The DUF6362 domain-containing protein from Thalassovita poses a problem of mixed chemistry. Its helices and loops present oily and aromatic side chains beside charged ones, so a 65-residue minibinder must cover nonpolar surface without stranding charges away from water.

Target sequence: MTDWTRARVADRLDLAAEVMRALPPVRPQGYISTWPAYLHSFADQVGQEAKLKRPLPSPRMITEADEAMLWLRWVDKDIGQILWARANRKPWKGICWEQGISRATANRRHEYGLAVIVWRLNGMVPPKKRSMEYVIERTR

Starting binder: GPEKEKAIKEAIIEIIQIIIKYGDKIIEAIKNPEVKGEDLLFLIKILIDFMKDQIEDVIDKLKRQ

This is the structural model for those sequences.
Amino acid sequence: MTDWTRARVADRLDLAAEVMRALPPVRPQGYISTWPAYLHSFADQVGQEAKLKRPLPSPRMITEADEAMLWLRWVDKDIGQILWARANRKPWKGICWEQGISRATANRRHEYGLAVIVWRLNGMVPPKKRSMEYVIERTR
Amino acid sequence: GPEKEKAIKEAIIEIIQIIIKYGDKIIEAIKNPEVKGEDLLFLIKILIDFMKDQIEDVIDKLKRQ
Repeated sequence: MTDWTRARVADRLDLAAEVMRALPPVRPQGYISTWPAYLHSFADQVGQEAKLKRPLPSPRMITEADEAMLWLRWVDKDIGQILWARANRKPWKGICWEQGISRATANRRHEYGLAVIVWRLNGMVPPKKRSMEYVIERTR
Repeated sequence: GPEKEKAIKEAIIEIIQIIIKYGDKIIEAIKNPEVKGEDLLFLIKILIDFMKDQIEDVIDKLKRQ
């Protein structure tokens, strides 16, 4: 079994963000027939051009990306926002501004979020009565 | 001119591609039995934020031309 580290979790989130950018549109199922007619025309045109533009991520890459995004459900929502913003290369300055927190606080929460995911991937649940530092120190 | 109009059309098509892609991912999340309640709302918010960022990237590229 592969040992999970905070760095590996961060790398997988980075790769998930890259996979999501590379995914082509799929013709929507269901409710596209209720769109105004001019959007039907654009949707048809987009489908044709998407097929010609880019190589697809592999099925394995797509599965791993979907799994990594689900890891975010294990952390508090403000922390999950920090993790995902960093995976998408958002500068720390913007993250700090939007959340009203210091760079030091943002870095600590980011590190804690990665650690929580590592605990959960190892089949453990971080104890609620312990500090962020306790949780972080028990991961690599 | 005609090259500017082509660039705008291509940007609009790319934006529509992004909207369809993230709409499809939201539908997948709704159908996923492992994603419920507040976790579903949070995942939808993440997908919308990512869609917004990708659309802004397209618009920013167009402005540089």

All structures and binding effects here are computed, and would need experiments to confirm them. Mutations are always in the binder, and the residues they contact are the target's. Each trial is compared with the working design, the best so far.

Trial 1. Glu10, in the binder's first helix, has no steady target contact. What does mutating glutamate 10 to lysine do?

Prediction: The modelled interaction gets much weaker, with no reliable pose. No lost contact explains this.

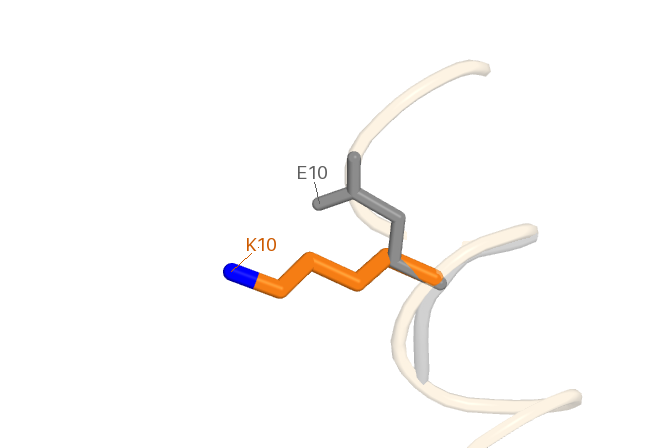
Glutamate 10 to lysine on the earlier pose, with the old side chain gray, the new one orange and no target residue (blue in close-ups) near enough to draw. The close-ups each come from a single predicted structure, whose polar contacts are dashed; the text counts only contacts that most of the models share.

Trial 2. On the second helix, Asp39 touches Arg73 and pairs with Lys77; Phe42 contacts Leu72, Lys77, Gly80 and Gln81; and Phe50 contacts Ala17, Met20, Arg21, Trp84 and Asn88. Glu14 has no steady partner. What follows from glutamate 14 to asparagine, aspartate 39 to leucine, phenylalanine 42 to histidine and phenylalanine 50 to tyrosine?

Prediction: Expected affinity falls sharply, and the binder's placement is uncertain. Removing a salt bridge and making two rings more polar could all contribute.

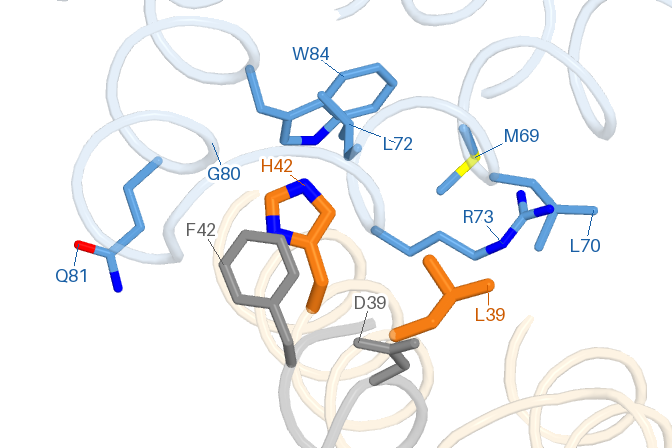
Phenylalanine 42 to histidine and aspartate 39 to leucine on the earlier pose, near target Leu72, Arg73 and Trp84.

Trial 3. Gln17 touches Pro25 and Val46, Ile20 touches Pro25 and Ala43, and Gln54 touches Arg21. How do glutamine 17 to tyrosine, isoleucine 20 to tyrosine, phenylalanine 42 to tryptophan and glutamine 54 to valine fare together?

Prediction: Modelled binding is far weaker, without a dependable pose. Three bulkier side chains may crowd the interface, though none is tested alone.

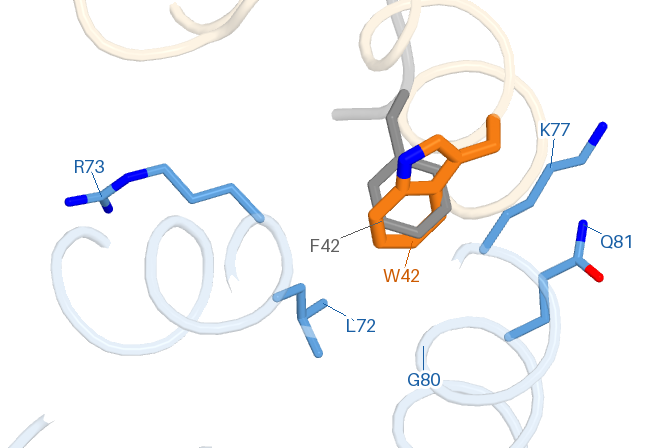
Phenylalanine 42 to tryptophan beside target Leu72, Lys77, Gly80 and Gln81.

Trial 4. Lys21 lies against Leu23 and hydrogen-bonds to the backbone of Met20, Arg21 and Leu23. Lys9 grazes Gln45, and Asp24 grazes Val26. What about lysine 9 to asparagine, lysine 21 to serine, aspartate 24 to tryptophan and aspartate 39 to lysine?

Prediction: The set is expected to reduce affinity, and no clear pose emerges. Serine may fall short of that backbone, while lysine at 39 would face positive target residues.

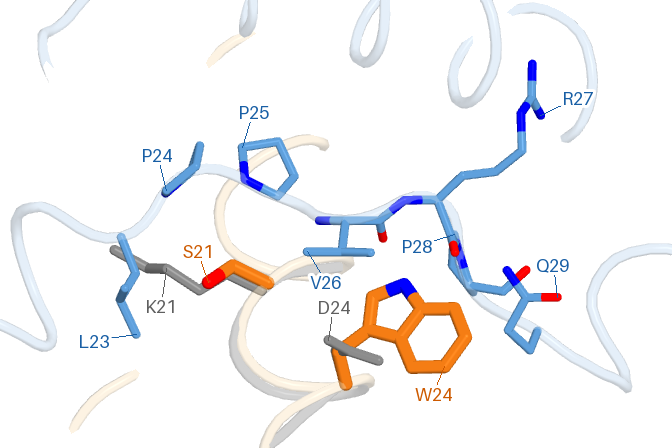
Lysine 21 to serine and aspartate 24 to tryptophan on the earlier pose, along target Leu23 to Gln29.

Trial 5. Asp57 forms a salt bridge with Arg21. Does aspartate 57 to glutamate matter?

Prediction: The modelled interaction is essentially unchanged. The longer acid keeps the bridge, and the working design retains aspartate.

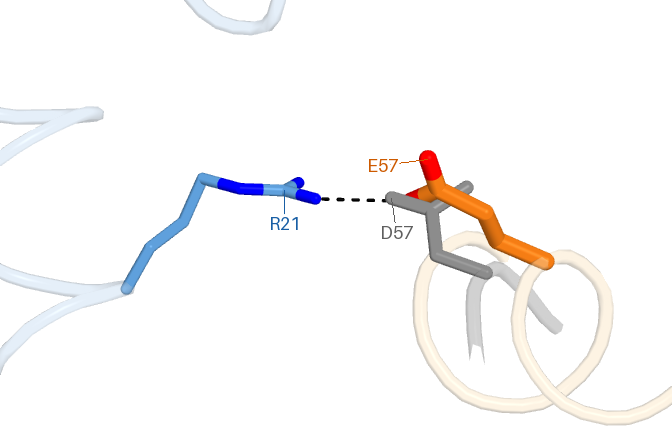
Aspartate 57 to glutamate with target Arg21.

Trial 6. Ile46, on the second helix, rests against Leu72 and Trp84. What does isoleucine 46 to aspartate do?

Prediction: Computed binding weakens and the pose becomes unreliable. Burying a charge against nonpolar side chains is probably costly.

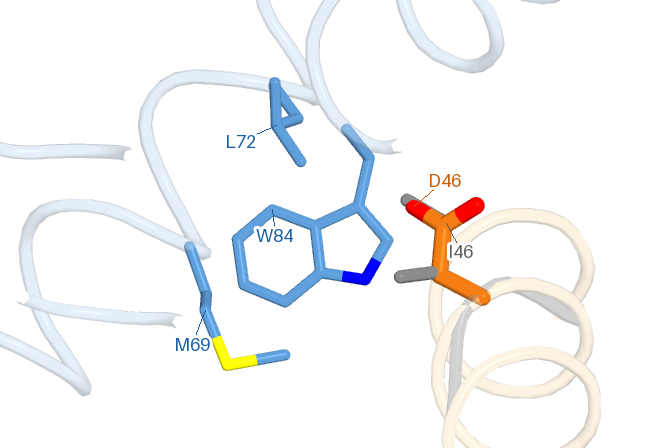
Isoleucine 46 to aspartate on the earlier pose, near target Met69, Leu72 and Trp84.

Trial 7. Ile13, on the first helix, contacts Gln45, Val46 and Glu49. How does isoleucine 13 to leucine compare?

Prediction: Expected affinity holds level, so isoleucine stays. Leucine contacts Phe42, Ala43 and Val46, and binder Ile12 and Ile16 gain contacts while Gln17 loses Val46. The changes apparently balance.

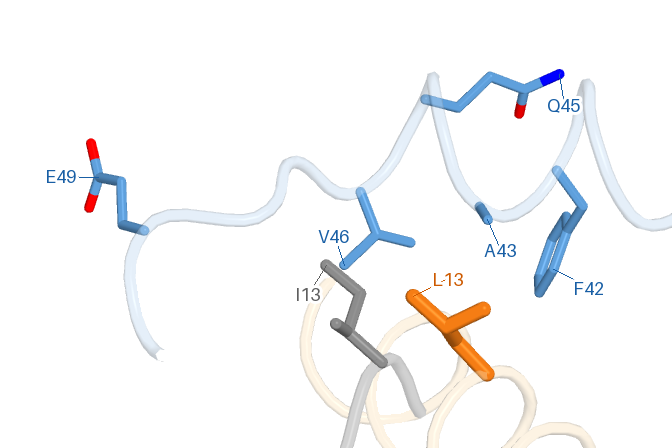
Isoleucine 13 to leucine among target Phe42, Ala43, Gln45, Val46 and Glu49.

Trial 8. Lys9 only brushes Gln45. What comes of lysine 9 to glutamate?

Prediction: The modelled interaction gets stronger, and Glu9 enters the working design. It has no steady target partner, so contacts do not explain the gain.

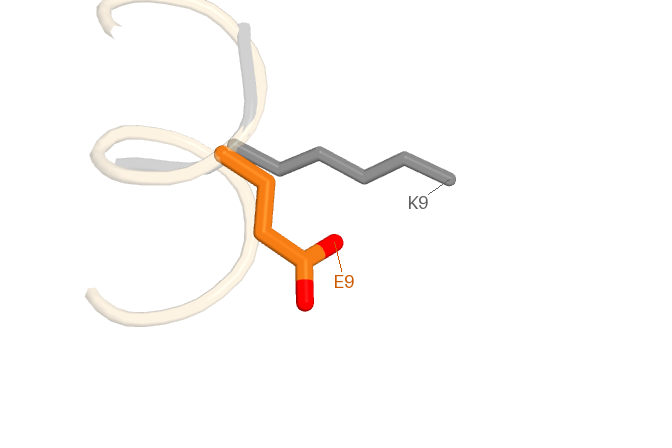
Lysine 9 to glutamate, with the old binder overlaid on the variant's pose and no target residue near enough to draw.

Trial 9. Glu9 has no partner, Ile16 contacts Phe42 and Val46, loop residue Asn32 skims Leu70, and Asp53 skims Arg21. What follows from glutamate 9 to leucine, isoleucine 16 to tryptophan, asparagine 32 to glutamine and aspartate 53 to glutamate?

Prediction: Expected affinity drops steeply, with no trustworthy pose. Tryptophan may be too large for an already packed position, but the four effects cannot be separated.

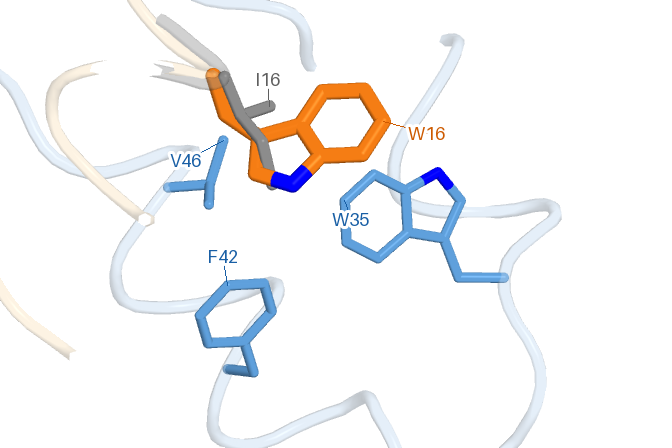
Isoleucine 16 to tryptophan on the earlier pose, near target Trp35, Phe42 and Val46.

Trial 10. Starting again from the unpartnered Glu9, what does glutamate 9 to isoleucine do?

Prediction: It is expected to enhance affinity greatly, and is carried forward. Ile9 meets the target's Phe42, plausibly shielding the ring from water. Binder Gln54 gains a hydrogen bond to Arg21's backbone, while Ile13, Ile16 and Gln17 lose contacts with target Gln45 or Val46. A shift of the whole helix may therefore contribute.

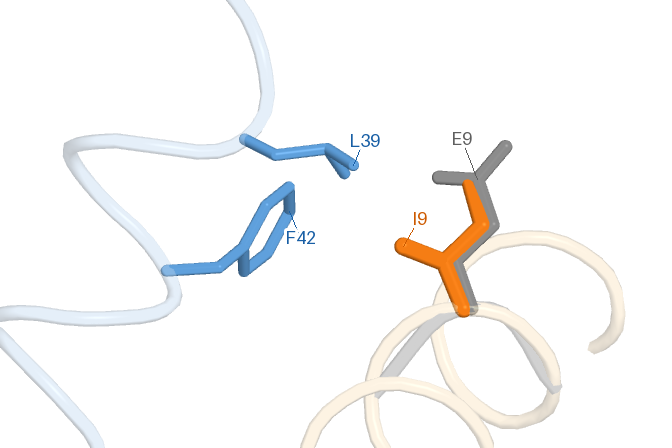
Glutamate 9 to isoleucine near target Leu39 and Phe42, with the old binder overlaid on the variant's pose.

Trial 11. The binder's own Phe42 sits against Leu72, Lys77, Gly80 and Gln81. What is the effect of phenylalanine 42 to tyrosine?

Prediction: One added hydroxyl makes the modelled interaction much weaker and the pose uncertain. The site may lack room or a hydrogen-bond partner for it. The earlier histidine and tryptophan variants fit this reading, though both carry other mutations.

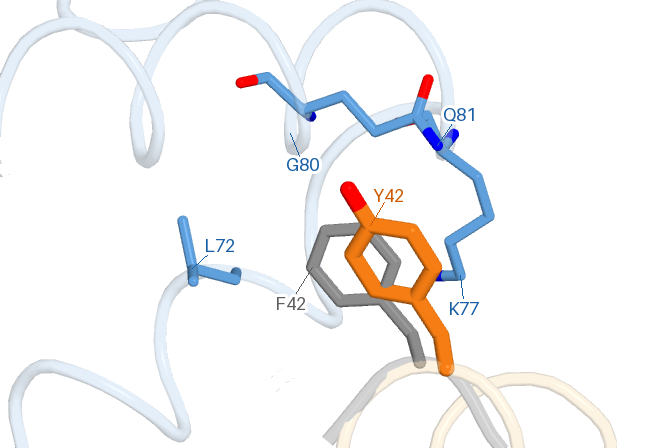
Phenylalanine 42 to tyrosine on the earlier pose, beside target Leu72, Lys77, Gly80 and Gln81.

Trial 12. Phe50 now contacts Met20, Arg21 and Trp84. How does phenylalanine 50 to isoleucine fare?

Prediction: Modelled binding strengthens, and Ile50 joins the working design. It keeps Met20 and Arg21 but gives up Trp84, while binder Asp53 gains a salt bridge to Arg21. The smaller side chain may let that pair approach.

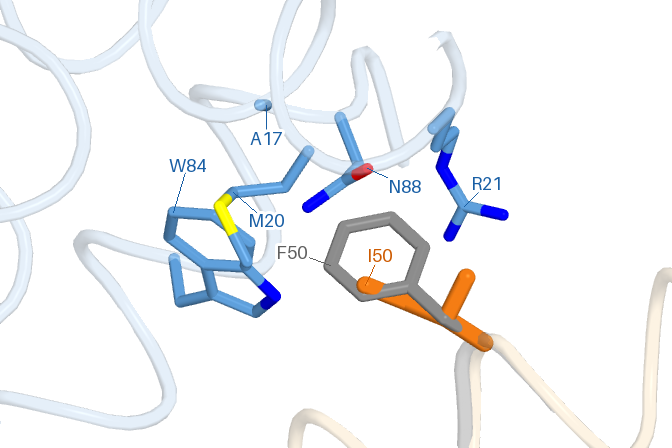
Phenylalanine 50 to isoleucine near target Met20, Arg21 and Trp84.

Trial 13. Ile46 now lies against Met69 and Trp84. What about isoleucine 46 to leucine?

Prediction: Affinity is expected to fall sharply. Leucine keeps Met69 but trades Trp84 for Leu72. Binder Glu34 loses its salt bridge to Arg73, and Asp39 switches its bridge from Lys77 to Arg73. With aspartate also disfavored, this position seems to need isoleucine's shape as well as its oiliness.

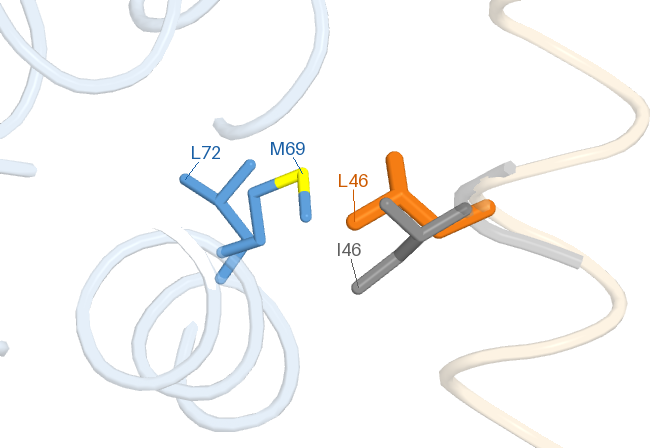
Isoleucine 46 to leucine near target Met69 and Leu72, with the old binder overlaid on the variant's pose.

Trial 14. Ile13 now contacts Trp35, Leu39, Phe42 and Ala43. What does isoleucine 13 to leucine do in this setting?

Prediction: Computed affinity is about the same, and isoleucine remains. Leucine keeps all but Ala43, while binder Gln17 gains a hydrogen bond to Val26's backbone and Glu14 loses Val46. This patch seems to accept either shape.

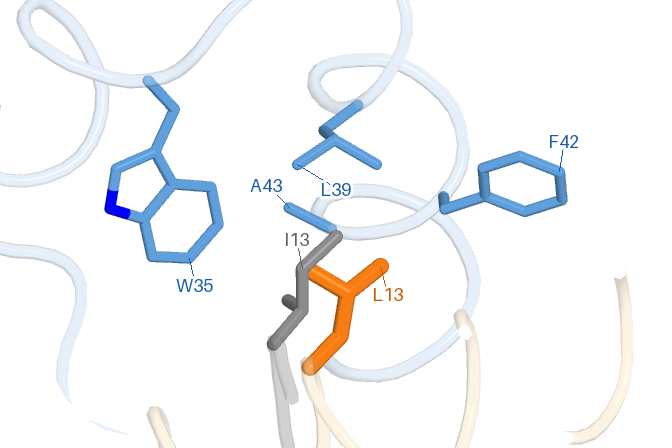
Isoleucine 13 to leucine among target Trp35, Leu39, Phe42 and Ala43.

Trial 15. Lys6, early in the first helix, touches the target's Phe42. Does lysine 6 to arginine make a difference?

Prediction: The modelled interaction holds steady, so lysine is kept. Arginine, also long and positive, makes the same contact.

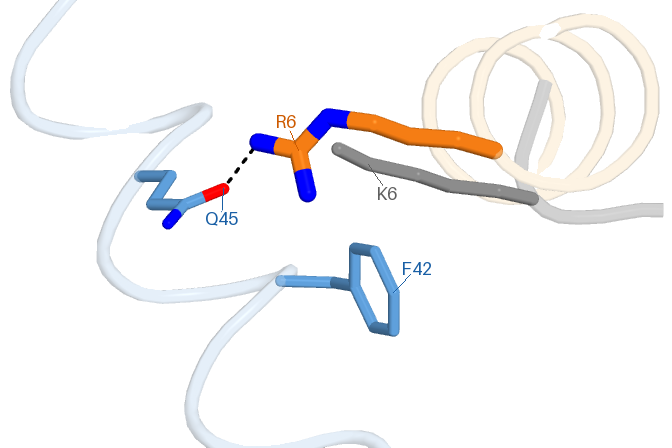
Lysine 6 to arginine near target Phe42 and Gln45.

Trial 16. Asp39 touches Arg73 and forms a salt bridge with Lys77. What comes of aspartate 39 to glutamate?

Prediction: The mutation is expected to reduce affinity. Glutamate still touches Arg73 but loses the bridge, and binder Glu14 and Lys21 lose packing against Val46 and Leu23, respectively. The extra carbon probably misplaces the charge.

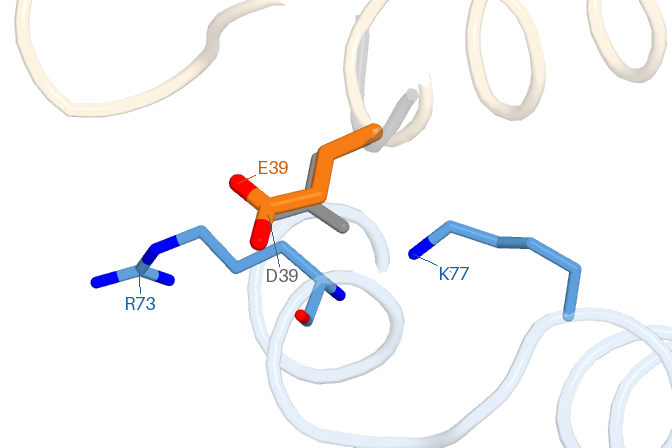
Aspartate 39 to glutamate with target Arg73 and Lys77.

Trial 17. Ile9 and Glu10 touch the target's Phe42, Gln17 hydrogen-bonds to Ala43's backbone, and Ala29 has no steady partner. What follows from isoleucine 9 to glutamate, glutamate 10 to lysine, glutamine 17 to methionine and alanine 29 to leucine?

Prediction: The modelled interaction gets stronger, and all four are kept. Glu9 still touches Phe42, while Lys10 contacts Phe42 and Val46 and pairs with Glu49. Met17 covers Ala43 and Val46, and Leu29 grazes Leu70. Binder Leu43 and Leu47 gain contacts with Leu72 and Met69, respectively. No single mutation can claim the gain. Lys10 fares badly alone in trial 1, so its value probably depends on its neighbors and the helix's placement.

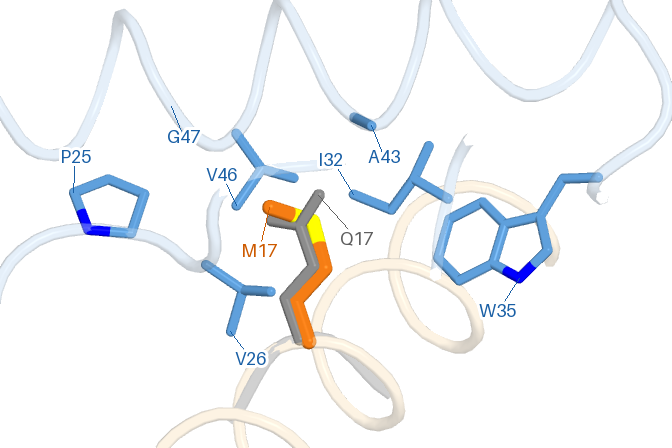
Glutamine 17 to methionine near target Val26, Trp35, Ala43 and Val46.

This is the best design overall, with a confidently modelled interface and much stronger predicted binding than the start.

Final binder: GPEKEKAIEKAIIEIIMIIIKYGDKIIELIKNPEVKGEDLLFLIKILIDIMKDQIEDVIDKLKRQ

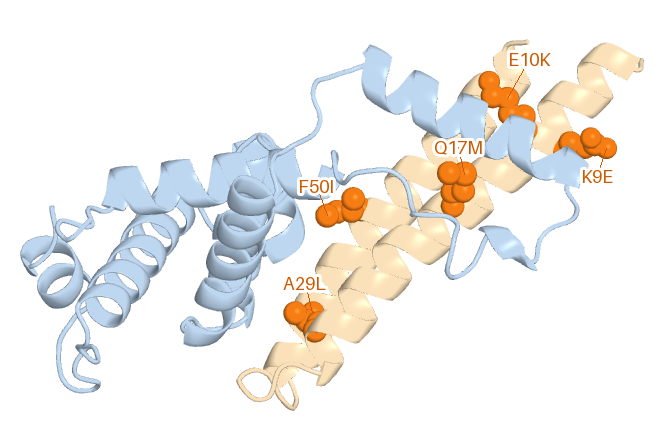
The final complex, with the target pale blue, the binder pale orange and side chains that differ from the start as orange spheres.

The predictions favor two nonpolar faces edged by polar contacts. On the binder's second helix, they favor phenylalanine at 42 against target Leu72 and Gly80, isoleucine at 46 against Met69 and Trp84, and isoleucine over phenylalanine at 50 beside Arg21. On the first helix, position 13 takes isoleucine or leucine against the target's Trp35, Leu39 and Phe42, with nonpolar support from 16, 17 and 20. Position 9 depends on context: isoleucine beats glutamate as a single change, yet the best combination has Glu9 beside Lys10.

Around the edges, the best model pairs binder Lys10 with target Glu49, Lys25 with Asp66, Glu34 with Arg73 and Asp53 with Arg21, while binder Lys21 hydrogen-bonds to Leu23's backbone. The predictions argue against tyrosine at 42, aspartate or leucine at 46, and glutamate at 39. Larger aromatics at 16, 17 and 20 are also suspect, although that evidence comes only from combined mutations.